Editing a minibinder against UPF0145 protein AYO38_00315

The target is the bacterial UPF0145 protein AYO38_00315.

Target sequence: MTVTTTGGIEGRTVSGYLGIVAGETILGVNVFKDITAGFRNIVGGRSGKYEEELRKGRDTAILELQQRAEELGAHAVVGVKIDYETVGGQMLMVTACGTAVTLS

Starting binder sequence: NVKKLKKRLLDLARDFKEEFGGYNLDFIILERLAKKFYKMVDAAEEEDDDDDDEILEYMIESFIEVIERKAKRYRRENQ

Predicted complex (target, then binder):
């Protein structure tokens, strides 16, 4: 399934609009507990680990968005926007939203 | 305590999703995030010692504050 930030897909025609879909995740709870290595240095200036965790969080949100689009029978998700919001300065909410469409 | 705050978080997220979720997707997303966060807190509690409960309470309270702020803003903008 194609997931894109653009409003359409070159060479394909949108045949139907199935609705808005979203995926979401939250990062950072385990940083304070040191319970899993995956979240260990999200906050605290370890830039290589921080960037990797952001990428994983974004990929998780996009995967959920795709799964929800598949449940609607979509061929693609267009107009995808990814949002980040900090919570308490130590957690990060990652949301991916877009429009599920069919293509002809 | 952590148990009471977790329940308050989920109740609040559910209540705002029921009140506003038909009009604003953010509240549907916030309830899904709150449920995921609740599971993360549960996992942390199982591996926690007593010294870490204060940190978990702060994190839960911070999430609650985000939900309340978004609901207050939505109400203000739709009056």

Every structure and binding outcome here comes from computational prediction rather than measurement.

In the D52E mutant, predicted binding is about as strong as in the starting design. D52, in binder helix 3, rests against target K33, whereas the longer glutamate only grazes target T36. The negative charge is kept, and its exact placement seems to matter little. The starting design remains the current lead.

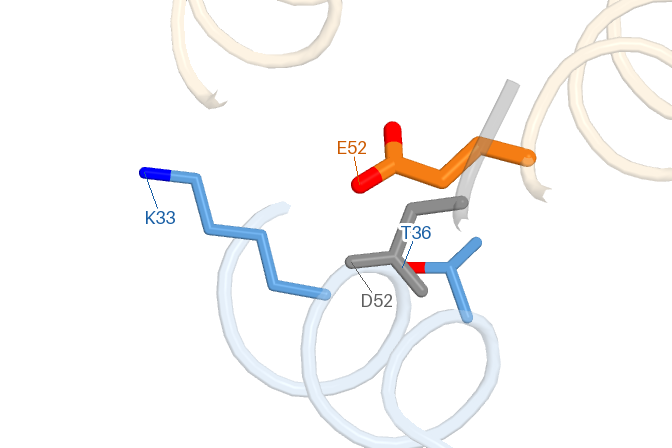
D52E is shown near target K33 and T36, with the old side chain in gray, the new one in orange and target residues in blue. Each close-up shows one of several predicted models, with close polar atoms joined by dashes; the text counts only contacts that most of the models share.

With V66F, predicted binding is enhanced. The valine in binder helix 3 meets target V87, while phenylalanine also reaches target E85 and M93. Binder L33 and M40 gain contact with target I26, and binder F63 with target V87, although binder R69 loses its salt bridge to target E85. The larger ring probably covers the target's hydrophobic strand surface more fully. This mutant becomes the current lead.

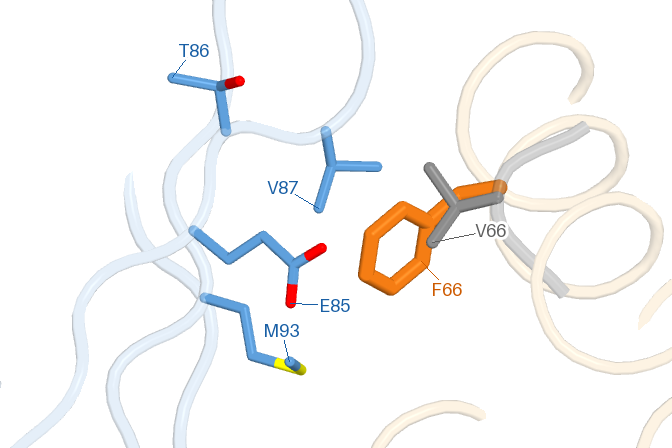
V66F is shown with target E85, T86, V87 and M93.

Taken alone, I29K is predicted to bind far less tightly than the current lead. I29, in binder helix 2, lies against target strand residues A22 and E24. With lysine there, the binder cannot be placed reliably on the target. A positive charge might seem a good partner for E24, but the site appears to need the nonpolar packing of isoleucine. The edit is dropped.

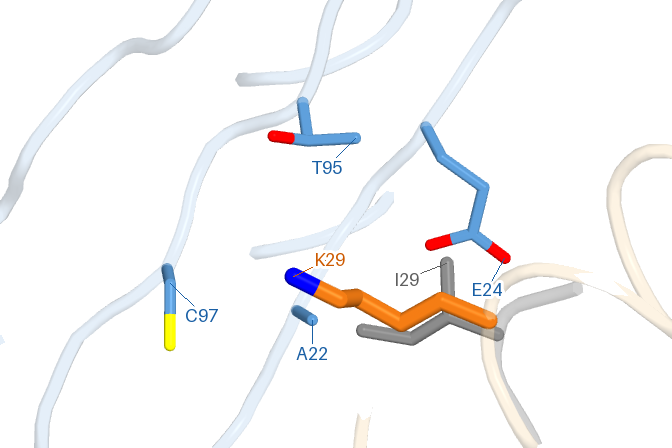
I29K is shown with target A22, E24, T95 and C97.

If R32Q+K36Y goes ahead, the current lead is expected to be the better binder by far. In binder helix 2, R32 forms a salt bridge with target E24, while K36 pairs with target E24 and E64 and hydrogen bonds to the E24 backbone. The mutant has no dependable modelled complex. Losing these charge pairs probably outweighs any relief from repulsion by nearby target R68, though the effects of the two edits cannot be separated. Neither is kept.

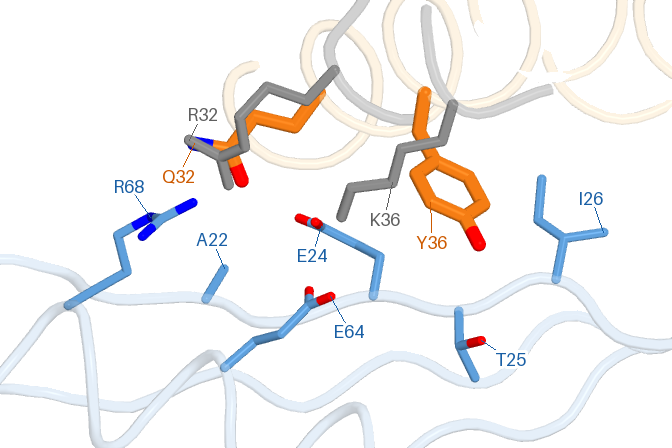
R32Q+K36Y is shown with target residues including E24, E64 and R68.

In the Y58I+F66I mutant, modelled binding is far weaker than in the current lead. Both edits remove aromatic rings from binder helix 3. Y58 leans on target F32, whereas I58 finds no consistent partner. I66 still touches target V87 and M93 but no longer reaches E85, and binder F63 shifts from target V87 to M93. This mutant alone cannot show which ring matters more, and both stay in the lead.

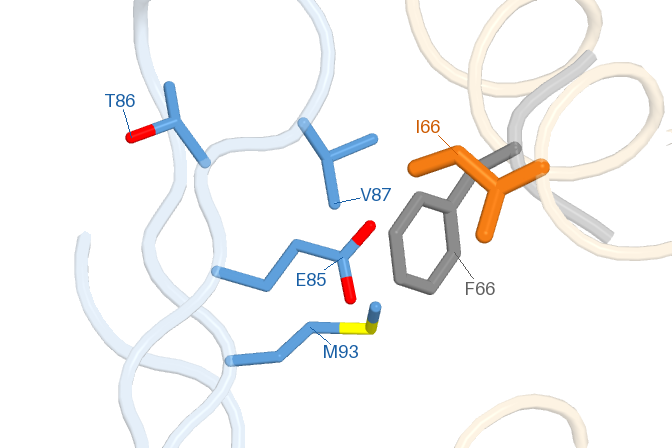
F66I is shown with target E85, T86, V87 and M93.

With Y58I by itself, predicted binding is essentially preserved. The isoleucine gives up the contact with target F32 and only brushes target Q90, so the tyrosine appears dispensable. That points to F66I, alone or in combination with Y58I, as the source of the previous loss. The current lead is unchanged.

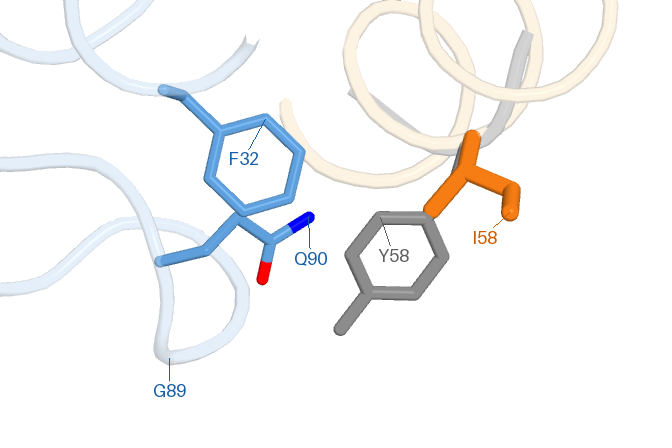
Y58I is shown with target F32, G89 and Q90.

The D49H+Y74F mutant is predicted to bind more tightly than the current lead. D49, in a binder loop, makes only glancing contact with target K33, and the histidine has no lasting contact. Position 74, in binder helix 3, does not engage the target as either tyrosine or phenylalanine. The edits remove a negative charge and a hydroxyl group, but the contacts do not explain the gain, and neither edit can take sole credit. Both join V66F in the current lead.

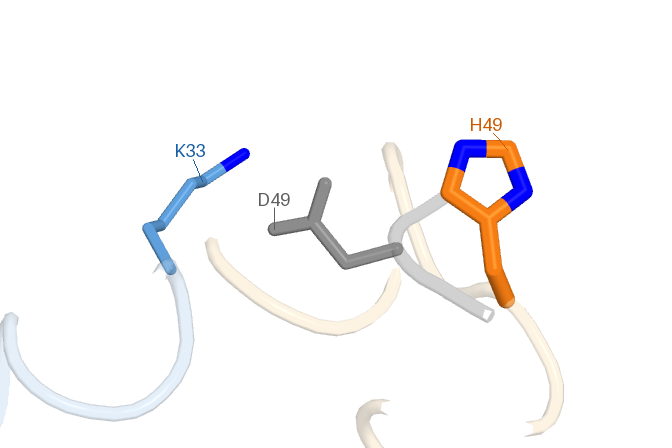
D49H is shown with target K33.

If M59E is made, the current lead is expected to remain much the better binder. M59, in binder helix 3, nestles against a hydrophobic patch formed by target V29, F32 and M91. Glutamate retains only M91. The hydrogen bond that binder Y58 makes to the backbone of target G88 in the current lead also disappears. Putting a carboxylate against this patch probably costs both packing and hydration, and the edit is discarded.

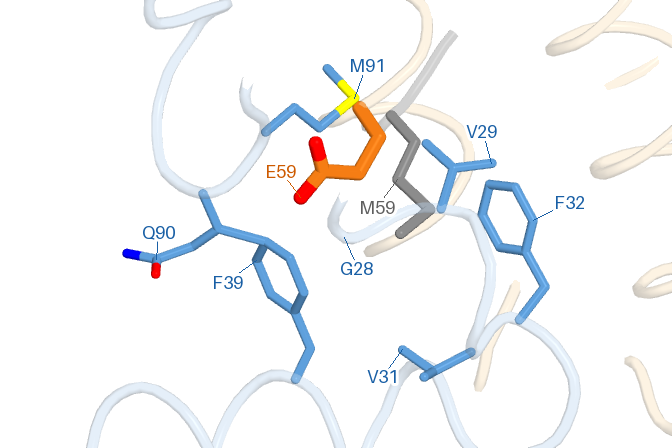
M59E is shown with target residues including V29, F32 and M91.

In the Y58H+M59E mutant, computed binding is far weaker than in the current lead. Histidine loses the tyrosine's hydrogen bond to target G88 and finds no stable replacement. E59 touches target Q90 and M91 but leaves V29 and F32, while binder L33 loses contact with target T25. Changing the neighboring residue does not appear to accommodate the glutamate, and neither edit is retained.

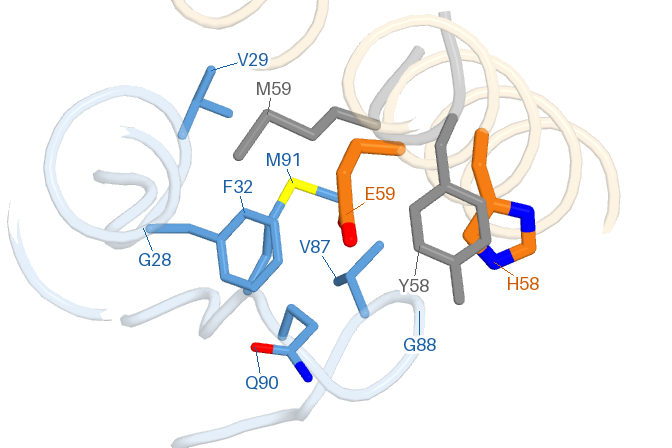
Y58H+M59E is shown with target residues including V29, F32, G88, Q90 and M91.

With D11R+M59E, predicted binding is greatly diminished. D11R reverses a charge in binder helix 1, where neither residue holds a contact with the target. E59 again keeps only target M91, and the bond from binder Y58 to target G88 is lost. The resemblance to M59E alone suggests that the glutamate drives the loss. The current lead stands.

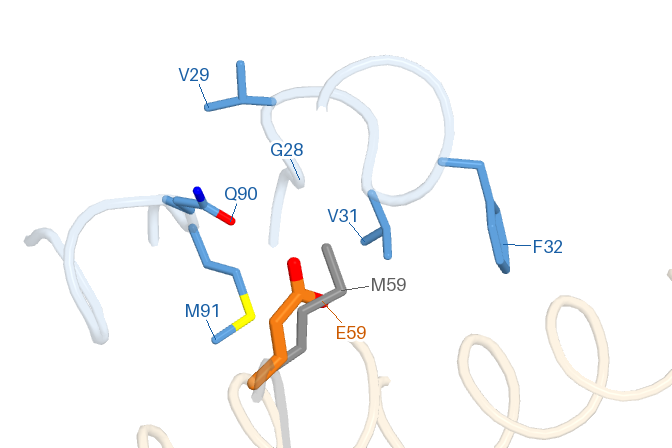
M59E is shown with target G28, V29, V31, F32, Q90 and M91.

The L25I+M59E mutant is predicted to bind less tightly than the current lead. In binder helix 2, I25 settles against target I20, which leucine only skims. The binder shifts, and E59 hydrogen bonds to the backbone of target G89 and Q90, touching Q90 and M91 but not V29 or F32. Binder F63 moves from target V87 to M91 and M93, and binder Y58 trades its hydrogen bond to target G88 for packing. This rearrangement may explain why the loss is smaller than with M59E alone, but the pair is still set aside.

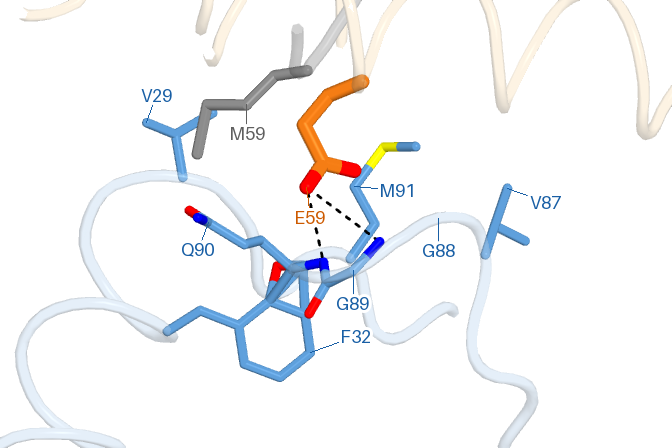
M59E is shown with target residues including V29, F32, G89, Q90 and M91.

If L25I goes ahead alone, the current lead is expected to be roughly matched. The branched side chain again makes fuller contact with target I20 than leucine does, without a clear benefit. An added contact need not improve a design, and the lead keeps L25.

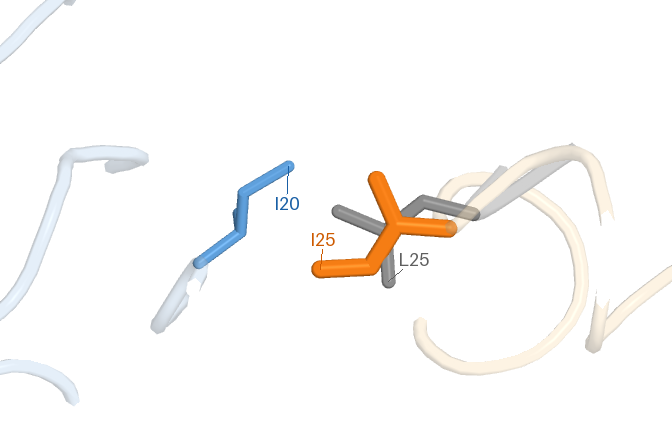
L25I is shown with target I20.

In the E18N+M59E mutant, predicted binding is far weaker than in the current lead. E18N removes a charge from binder helix 1, with no persistent target contact before or after. E59 touches target F32 and M91 this time but loses V29, and binder Y58 loses its bond to target G88. Staying beside F32 is apparently not enough when the side chain is charged. Both edits are dropped.

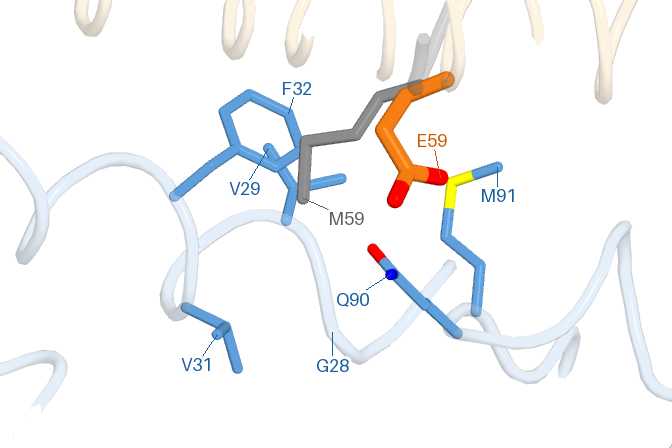
M59E is shown with target residues including V29, F32, Q90 and M91.

With D15Y+H49D, modelled binding is diminished. D15Y puts an aromatic ring on binder helix 1, and H49D restores the original loop aspartate. Neither position steadily engages the target before or after, and a new contact between binder Y58 and target Q90 does not explain the loss. The result fits a benefit from H49, but D15Y could equally be responsible. The current lead keeps D15 and H49.

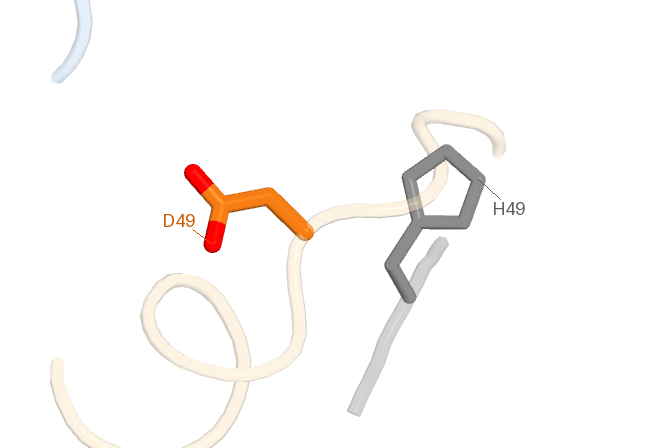
H49D is shown with no target residue close enough to be drawn.

The I29V+F37V mutant is predicted to bind far less tightly than the current lead. Both edits shrink hydrophobic side chains in binder helix 2. V29 keeps target E24 but loses A22. F37 spans target I26, V29 and M91, of which its replacement reaches only I26. Binder Y58 gains contact with target Q90, evidently without compensating. Size probably matters here as well as hydrophobicity, though each edit's share is unknown, and neither is kept.

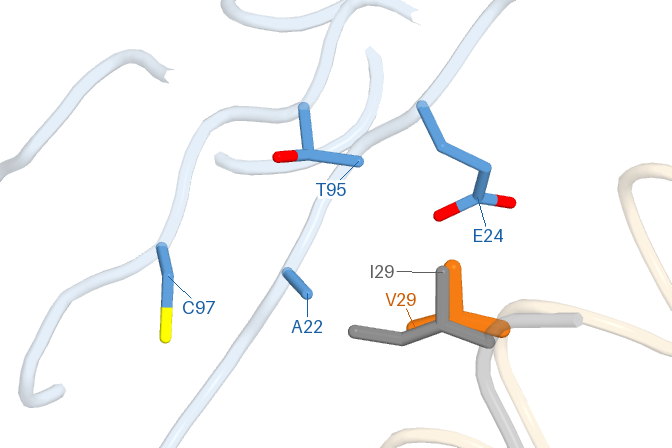
I29V is shown with target A22, E24, T95 and C97.

If D26L+S62L is made, the mutant is expected to bind about as well as the current lead. Position 26, in binder helix 2, has no regular target partner as either residue. In binder helix 3, S62 lightly touches target V87, G88 and M91, while leucine presses against G88 and Q90. However, binder Y58 loses its hydrogen bond to target G88, and binder F63 loses target V87. The gains and losses may cancel, and the lead is unchanged.

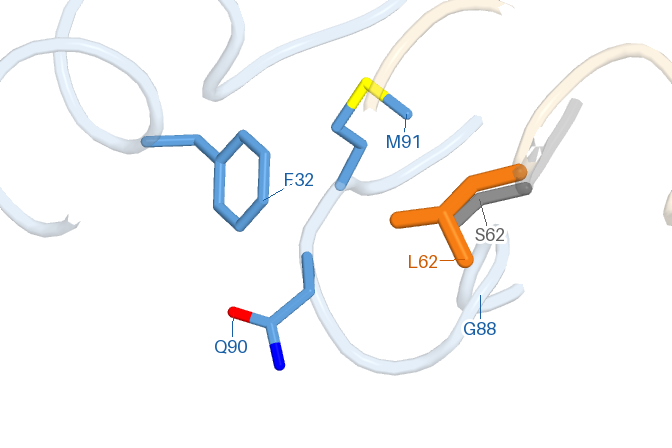
S62L is shown with target F32, G88, Q90 and M91.

In the E46A mutant, computed binding is about as strong as in the current lead. Neither glutamate nor alanine at this position in binder helix 2 maintains a target contact, which probably explains why removing the charge matters little. The lead retains E46.

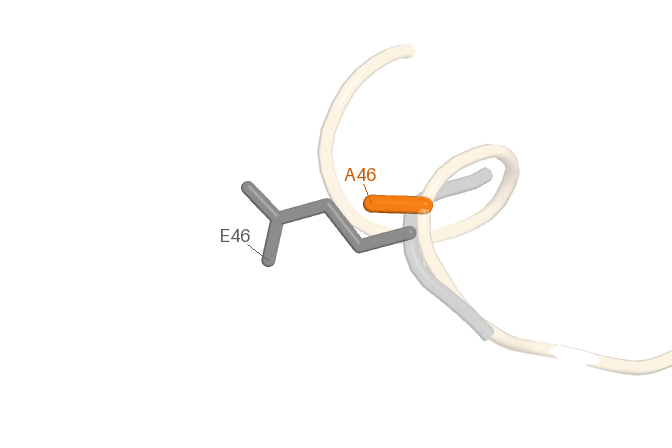
E46A is shown with no target residue near enough to be drawn.

With L25K+Y58M, predicted binding is sharply diminished. L25K places a charge where leucine grazes the hydrophobic target I20, and Y58M removes the side chain that hydrogen bonds to target G88. No reliable bound arrangement emerges, so the new contacts are unknown. Since both positions tolerate isoleucine, the lysine is the likelier cause, but neither edit is tested alone. Both are discarded.

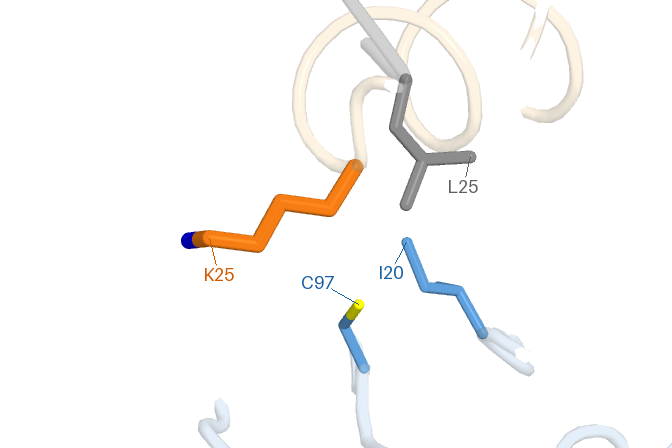
L25K is shown with target I20 and C97.

The best design overall is V66F+D49H+Y74F. It has a confidently modelled interface and is predicted to bind far better than the starting design.

Final binder sequence: NVKKLKKRLLDLARDFKEEFGGYNLDFIILERLAKKFYKMVDAAEEEDHDDDDEILEYMIESFIEFIERKAKRFRRENQ

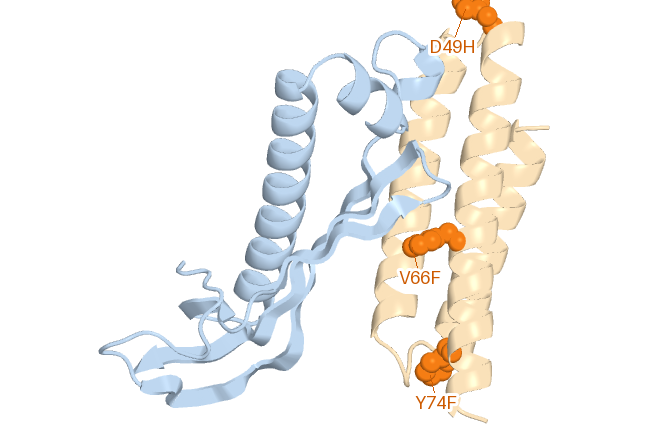
The whole final complex is shown with the target in pale blue, the binder in pale orange and the side chains that differ from the start as orange spheres.

The predictions favor a binder whose helices 2 and 3 lay substantial hydrophobic side chains across the target's strands and adjoining helix. On helix 2, I29 covers target A22 and E24, while L33, F37 and M40 gather around target I26. On helix 3, M59 meets target V29, F32 and M91, and F66 spans target E85, V87 and M93. Single edits give the clearest support to isoleucine at 29, methionine at 59 and phenylalanine at 66.

Around that core, the predictions favor keeping the positive pair R32 and K36 opposite the target's acidic E24 and E64. Binder K70 also pairs with target E85, though no edit tests it. Binder H49 and F74 are favored together for reasons the contacts do not reveal, and positions 25, 26, 46, 52, 58 and 62 accept some substitutions without a clear gain. The changes to avoid are a charge at hydrophobic positions 29 or 59, and probably 25, neutralizing 32 and 36 together, shrinking 29 and 37 together, and giving up the aromatic ring at 66.